The starting design is a 117-residue nanobody with no reliably modelled position on its target, the uncharacterized protein YDL144C from Saccharomyces cerevisiae.

Target sequence: MSRILVIGAGGVGVITALSLWLKKESDVSLVVRSDYDRVLKHGYTIESCDYGRLEGWRPHHIYSSVEDAASAADNQGYNYIVVTTKNIIDGPVNSRVSNIIRPVLEKNKELHGPQLTTHILLVQNGIDIEKEIWAEFPREQYRYTVLSGIQLIGSTKIGSGHISQVGQDHLSCGAFDPQDAAAIQAANDFVRMYSNEGQNFVEFDPRVRYSRWKKLLYNAAINTSTALVGLDVPRCLEFGVNKKSTEIEVFHPAMREIIAIAASEGIIIEEEFITMFTEITRKKVFKPSMCVDCEKGQLMELEVILGNPIRIAKRNGVATPTLSILYNLLVLVQAKLKERKGLLKFDEKTATLVDE

Starting nanobody: QLQLVESGGGLVQAGGSLRLSCTASGSTYAMGWFRQGPGKEREFVAAISGSGGSTYYADSVKGRFTISRDNAKNTLYLQMNSLKSEDTAVYYCAAPDYYEGWSFDYWGKGTRVTVSS

This is the structural model for those sequences.
Amino acid sequence: MSRILVIGAGGVGVITALSLWLKKESDVSLVVRSDYDRVLKHGYTIESCDYGRLEGWRPHHIYSSVEDAASAADNQGYNYIVVTTKNIIDGPVNSRVSNIIRPVLEKNKELHGPQLTTHILLVQNGIDIEKEIWAEFPREQYRYTVLSGIQLIGSTKIGSGHISQVGQDHLSCGAFDPQDAAAIQAANDFVRMYSNEGQNFVEFDPRVRYSRWKKLLYNAAINTSTALVGLDVPRCLEFGVNKKSTEIEVFHPAMREIIAIAASEGIIIEEEFITMFTEITRKKVFKPSMCVDCEKGQLMELEVILGNPIRIAKRNGVATPTLSILYNLLVLVQAKLKERKGLLKFDEKTATLVDE
Amino acid sequence: QLQLVESGGGLVQAGGSLRLSCTASGSTYAMGWFRQGPGKEREFVAAISGSGGSTYYADSVKGRFTISRDNAKNTLYLQMNSLKSEDTAVYYCAAPDYYEGWSFDYWGKGTRVTVSS
């Protein structure tokens, strides 16, 4: 029986824990921060298009922090760490994924040494998100694999302890290193553990890098543009000059730049996807996730969606005029959000940033 | 949950024609056709916008295939003319999840097309 720790209790994390719990093949733990006392006392209320309505639901274990999950007296080590938090690498140091998971990796090593391989599943947006893990946890000192989860789900926390899922759960899970047999096995095992008799759609992803670069067409062009201006996709398209300039001068050029960067990394994405991604949400009046995060005053996944591809482009000699403008303007939006949160201070007397 | 049901597949001689249909259980936006030949990866065939005003085709089928839709009937069509043996495949109808909107998330079970020489 696999022991699974889910980190992040937003709409995605709670539904992930529920799907694993319903399968009855796993011991499911969930880290619940702000809602901990409410969920401990009353459980979750969940309204799911896939799994039905549940009242008073809890996974097998809940914790108020990752540190508490790792130090629990009955902790026998976690086989899987599932990270569903936003990946804000330019945020506070304790928000880095490596710092978030370190207490669990250290505890697994303390309890089992080399006999437990820890499977780290990153259910997060962007590219190169696995590289921090590889850099921070040398393979001679730690036994782990890194897995990719691309989850397409319409699930939202609509109140304390209250989750509404209106979009079907679709998860693609694979190994970041396609030559790591243990990672491939762990990804296939997770697909089996997550699958619920056709109530959801979950599949093994044999081409993780391709899948993440393809998804980046939408994230790097549309999520970023909508976040910058605070508009849904239909408004971005209709408000453009002659109802055309947004797609012709912003979305398409940004997507072409992503395709060129991916090609410089050996990943070929068909140009038909530019049109497909532009059209998918043309008539759908809602805001993509980065736009929603920005409106809620939350930091954006800016570096993993724009910063990382731009850094790859610079190393490979690929021009990114559209992505660079979007990135640099969003850096200012991110700084404004950081200032509101007290993570950045500007001294108005000197017109300079204050050192932390 | 959106359901997609394809029909119209069958056996046809090279140079012949077939028309595929896909009925959706509810409203959709963009829709597409994909196919998977024996021992091959699934490949894109054609896509159409929600309104039907824009159409897109893989190079291998341009000029031979026509995608269309009837939104009153929630039905997607693929007219396949001048069929070649290379067109032998299982053809899948696909639609995005309208809440996330950027990938094809709903798939039919497929309809088999066999083109004999």

All structures and changes in binding described here are computed, not measured. Numbering runs sequentially along each chain, without an antibody scheme. Residues belong to the binder unless marked as the target's, and CDR1, CDR2 and CDR3 are its variable loops. Each variant is built on, and compared with, the baseline, the best design so far.

What does A47S+G50Y+S103D do to the starting design?

Result: It is neither superior nor inferior by the score. Two new hydroxyl-bearing side chains around CDR2 and an acid in CDR3 leave the nanobody without a dependable placement, so the baseline stays.

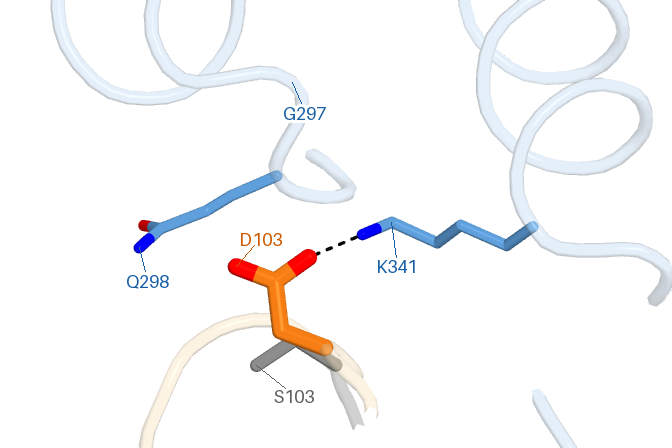
S103D near target G297, Q298 and K341, with the old binder overlaid on the new pose (old side chain gray, new orange, target blue). Here and below, any dashes link polar atoms that lie close in one sampled model; the discussion ignores those that don't recur across predictions.

How does G50Y fare beside a hydrophobic partner, in A47V+G50Y?

Result: By the score, it is just as poor as the start. The pose remains too uncertain to interpret, and neither mutation is kept.

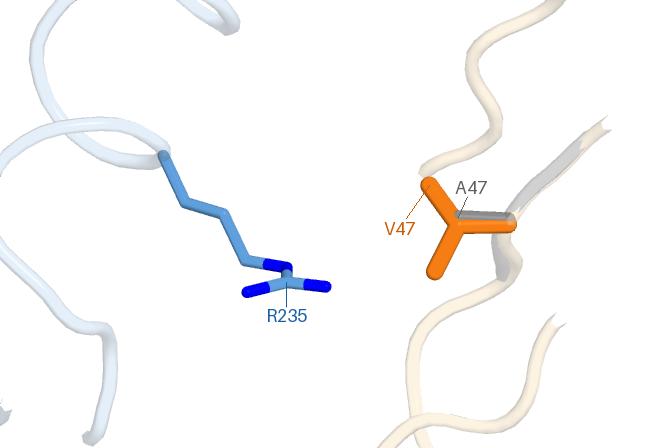
A47V near target R235, with the old binder overlaid on the new pose.

What follows from A58V+P96R+Y99S, in the framework and CDR3?

Result: This variant is predicted to strengthen binding greatly and becomes the baseline. A credible pose appears, with a backbone hydrogen bond between S99 and target Q179. V58 makes no lasting contact, and R96 sits near target R209, which shares its positive charge. Removing a rigid proline and a bulky tyrosine may let CDR3 fit better, but no single mutation can be credited.

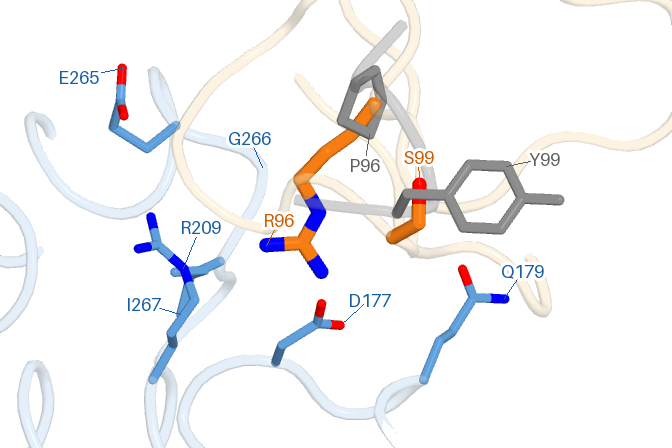
P96R and Y99S among target Q179, R209 and G266, with the old binder overlaid on the new pose.

What is the effect of Y29H+G101W+W102Y?

Result: It is expected to reduce affinity and is dropped. Position 29, in CDR1, stays clear of the target. W101 keeps glycine's backbone hydrogen bond to target R209 and adds packing against target P178 and P206 through R209. Y102 hydrogen-bonds to target F176 and D177 but gives up tryptophan's contacts with target K131 and R209. K62 also loses its salt bridge to target E271. The losses may outweigh the gains.

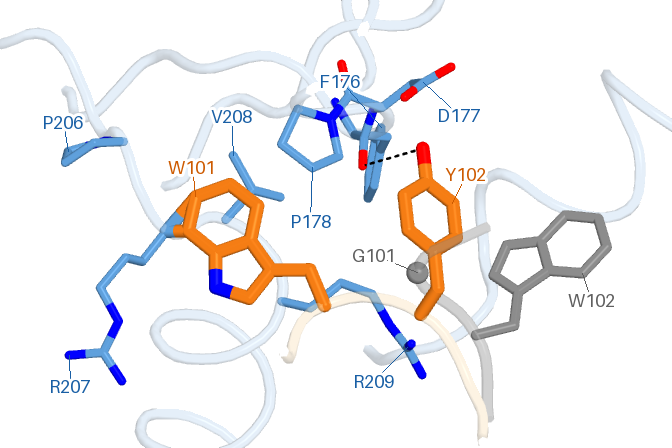
W102Y and G101W beside target F176, D177, P178 and R209.

How does Y29N+S54V+T55L+S103H, spanning all three loops, compare?

Result: It is far inferior by the score, so the baseline holds. Where S103 only grazed the surface, H103 hydrogen-bonds to target K131 and E265. V54 keeps serine's contact with target I268 and also meets target E270, while positions 29 and 55 contribute little before or after. These contacts do not explain the setback.

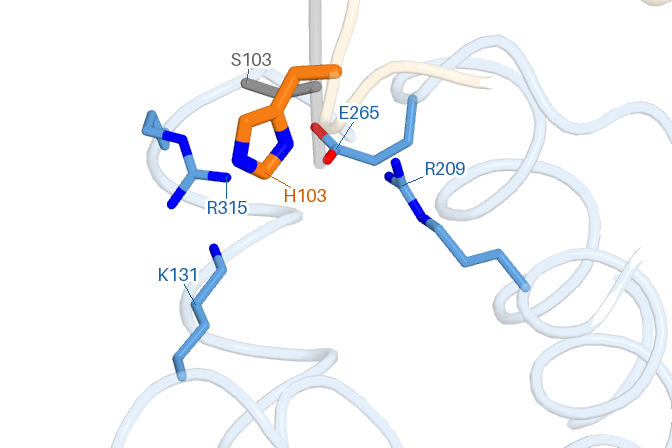
S103H with target K131, R209, E265 and R315.

What happens with A47V+S54K+R96P?

Result: Binding is predicted to weaken sharply, and the variant is discarded. V47 fits more closely than alanine against target A263 and I268, and K54 adds a salt bridge to target E270. However, the pose shifts, separating K62 from target E271 and W102 from target W134, and breaking the G101 hydrogen bond to target R209. The restored proline may be constraining CDR3.

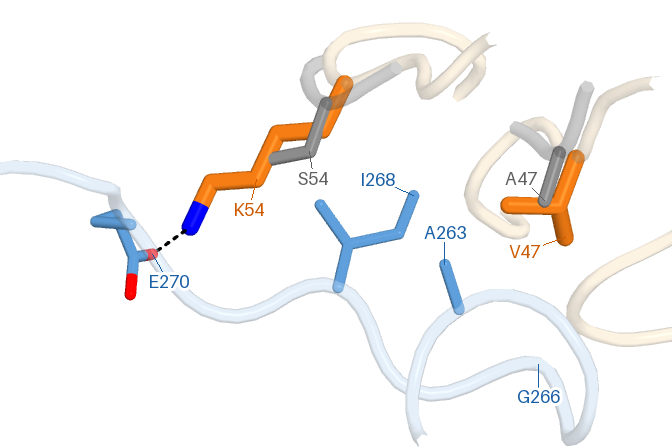
S54K and A47V beside target A263, G266, I268 and E270.

What if two of those mutations appear in A47V+S49D+G50S+S54K+D97G?

Result: The set is predicted to be slightly helpful, and all five enter the baseline. V47 again turns a glancing contact into packing on target A263 and I268. K54 rests on target I268, as serine did, while pairing with the acidic target E270. Position 49 still only brushes target I268, and positions 50 and 97 have no stable partners. Since V47 and K54 are tolerated here, R96P is the likeliest cause of the previous setback.

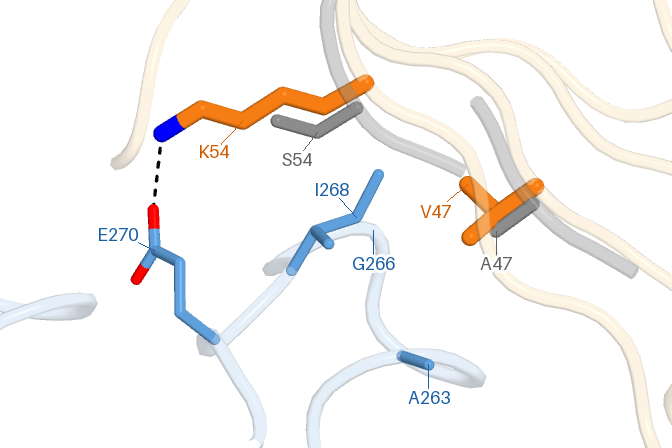
S54K and A47V with target A263, I268 and E270.

Where does Y29E+D49S leave the design?

Result: The pair is predicted to be harmless but brings no clear gain, and is not adopted. E29 loses tyrosine's faint contact with target Q179, while S49 skims target I268 as aspartate did. Elsewhere, E100 gains contact with target D177, and W102 with target D128 and E130, without net benefit.

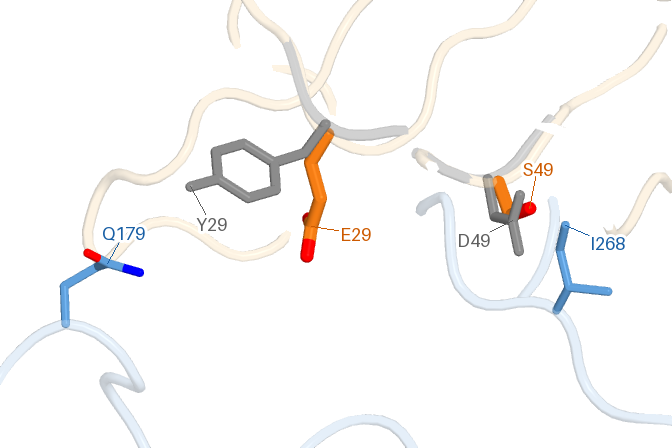
D49S and Y29E with target I268 and Q179.

What does S99I+F104H do in CDR3?

Result: Predicted to be harmful, it is set aside. F104 lies against target S264, E265 and G266, where a helix runs into a loop, whereas the smaller, more polar histidine holds no contact. I99 also loses serine's light touch on target Q179. Lost phenylalanine packing is a plausible cause, despite new hydrogen bonds from Y29 to target Q179 and from F44 to target G317.

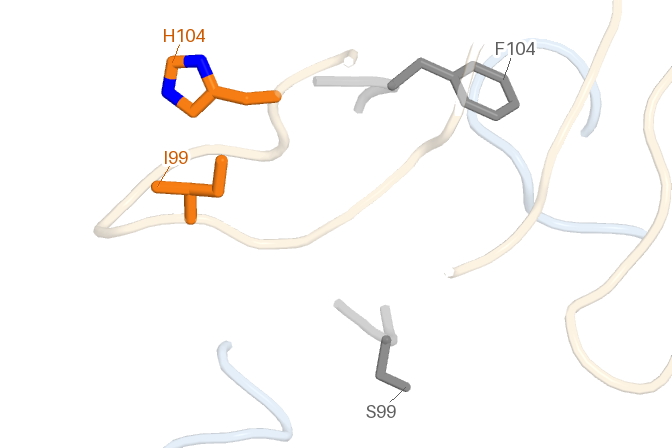
F104H and S99I, with the old binder overlaid on the new pose and no target residue near enough to draw.

How does Y29E behave alone?

Result: It is predicted to weaken binding, and the baseline is unchanged. The marginal contact with target Q179 disappears, while W102 gains packing on target E130 and F176, so the contacts offer little explanation. Because Y29E+D49S is about neutral, D49S appears to offset this cost.

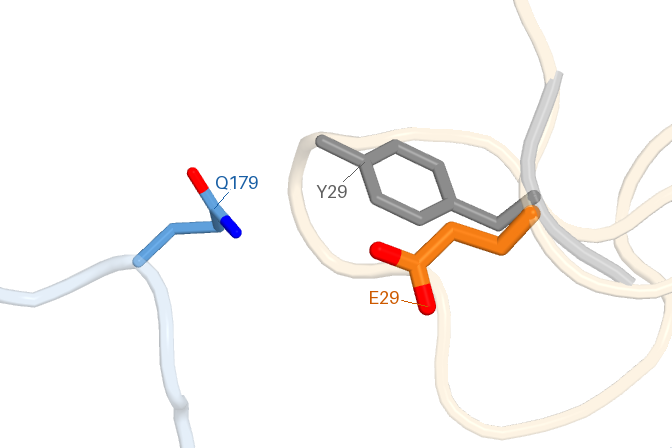
Y29E near target Q179.

What comes of restoring three starting residues with D49S+S50G+S99Y?

Result: The variant is inferior by the score and is not kept. Y99 trades serine's slight contact with target Q179 for packing on target R207, while contacts at 49 and 50 are unchanged. A large ring at 99 may suit CDR3 poorly, though this variant does not isolate it.

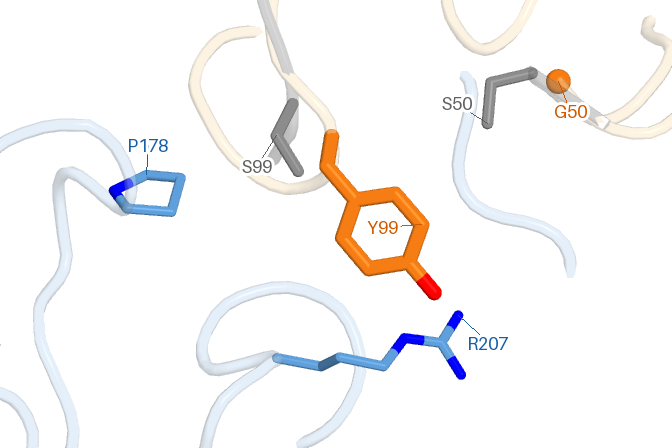
S99Y and S50G with target P178 and R207.

What about Y29E+D49S+W102R?

Result: It is expected to enhance affinity and becomes the baseline. W102 packed against target W134, and R102 reaches both target W134 and R209. R96 also settles against target G266, while E29 and S49 behave as before. Since Y29E+D49S is neutral on the same baseline, the gain points to W102R. Its long, flexible, positively charged side chain may suit the aromatic face of target W134.

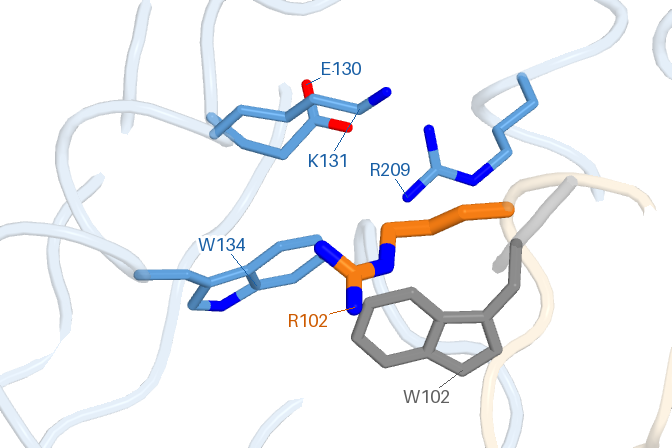
W102R among target E130, K131, W134 and R209.

Does the conservative mutation K54R matter?

Result: Predicted binding is essentially unchanged, so lysine stays. Both residues pack on target I268 and form a salt bridge with target E270, near the positive target R207. Several CDR3 contacts rearrange, including loss of R102 packing on target W134, which suggests that this contact alone does not explain the advantage of R102.

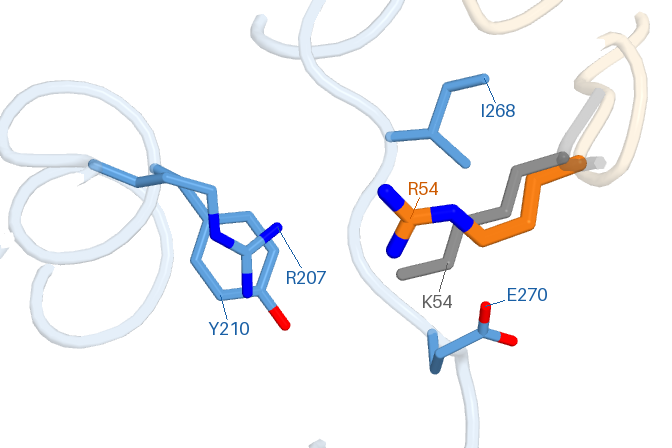
K54R beside target R207, Y210, I268 and E270.

How does the design respond to S50G+R102W?

Result: It is probably inferior by the score, and the baseline stands. Tryptophan now only grazes target R209 and E265, where arginine packed on target W134 and R209. R96 loses contact with target G266, and Y98 with target Q179. Neither residue at 50 engages the target, making R102W the likelier cause.

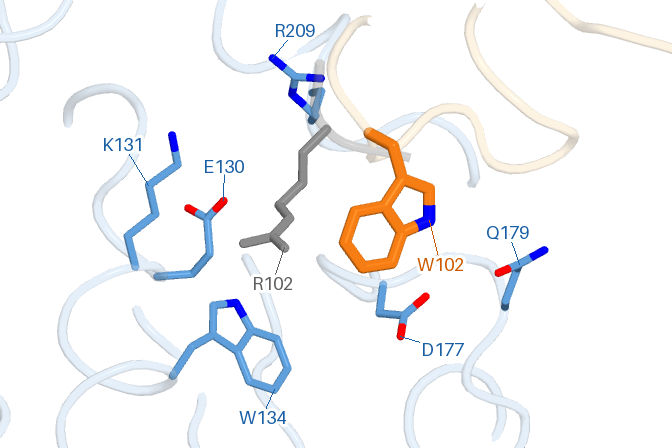
R102W with target K131, W134, Q179 and R209.

What does A30S+S50G change?

Result: It is predicted to be harmless, without an advantage, and is not carried forward. S30 keeps alanine's packing on target G266 and adds a hydrogen bond to its backbone, while position 50 remains out of contact. The new bond may merely repay the cost of taking a hydroxyl out of water.

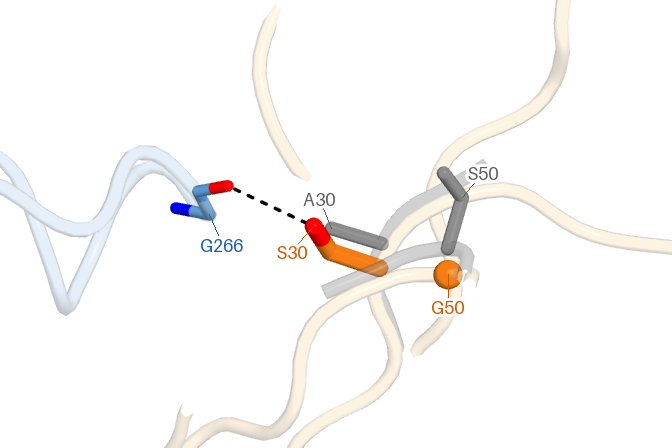
A30S and S50G with target G266.

The best design overall comes from the Y29E+D49S+W102R variant. Relative to the start, it carries Y29E+A47V+G50S+S54K+A58V+P96R+D97G+Y99S+W102R and is far superior by the score, with a confidently modelled interface.

Final sequence: QLQLVESGGGLVQAGGSLRLSCTASGSTEAMGWFRQGPGKEREFVAVISSSGGKTYYVDSVKGRFTISRDNAKNTLYLQMNSLKSEDTAVYYCAARGYSEGRSFDYWGKGTRVTVSS

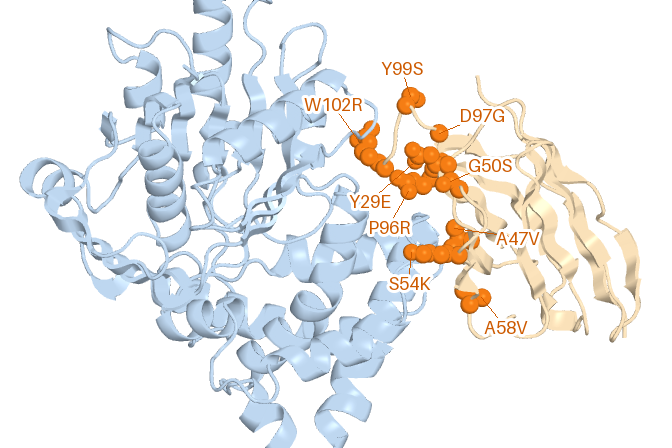
The final complex, with the target pale blue, the binder pale orange and side chains that differ from the start as orange spheres.

The predictions favor hydrophobic and aromatic cover over the target's helix and loop from I259 to I268. Y56 and F44 lie on the helix, V47 spans target A263 and I268, and F104 and the small A30 meet target G266. Framework residues F34, E43 and F44 extend the interface to target N316 through V318, although these three and Y56 are never varied.

At 54, the favored designs carry a long positive side chain, lysine or arginine, that reaches target E270. In CDR3, the predictions favor arginine at 102 beside target W134 and R209, and Y98 packs on target Q179. With less certainty, since they change only in combinations, they favor arginine at 96, serine at 99, phenylalanine at 104 and glycine at 101, with its backbone hydrogen bond to target R209. The same evidence argues against proline at 96, bulky residues at 99 or 101, and histidine at 104. Extra hydrogen bonds alone are no reason to keep a mutation, as variants that add them at 30, 102 or 103 show no predicted gain in affinity.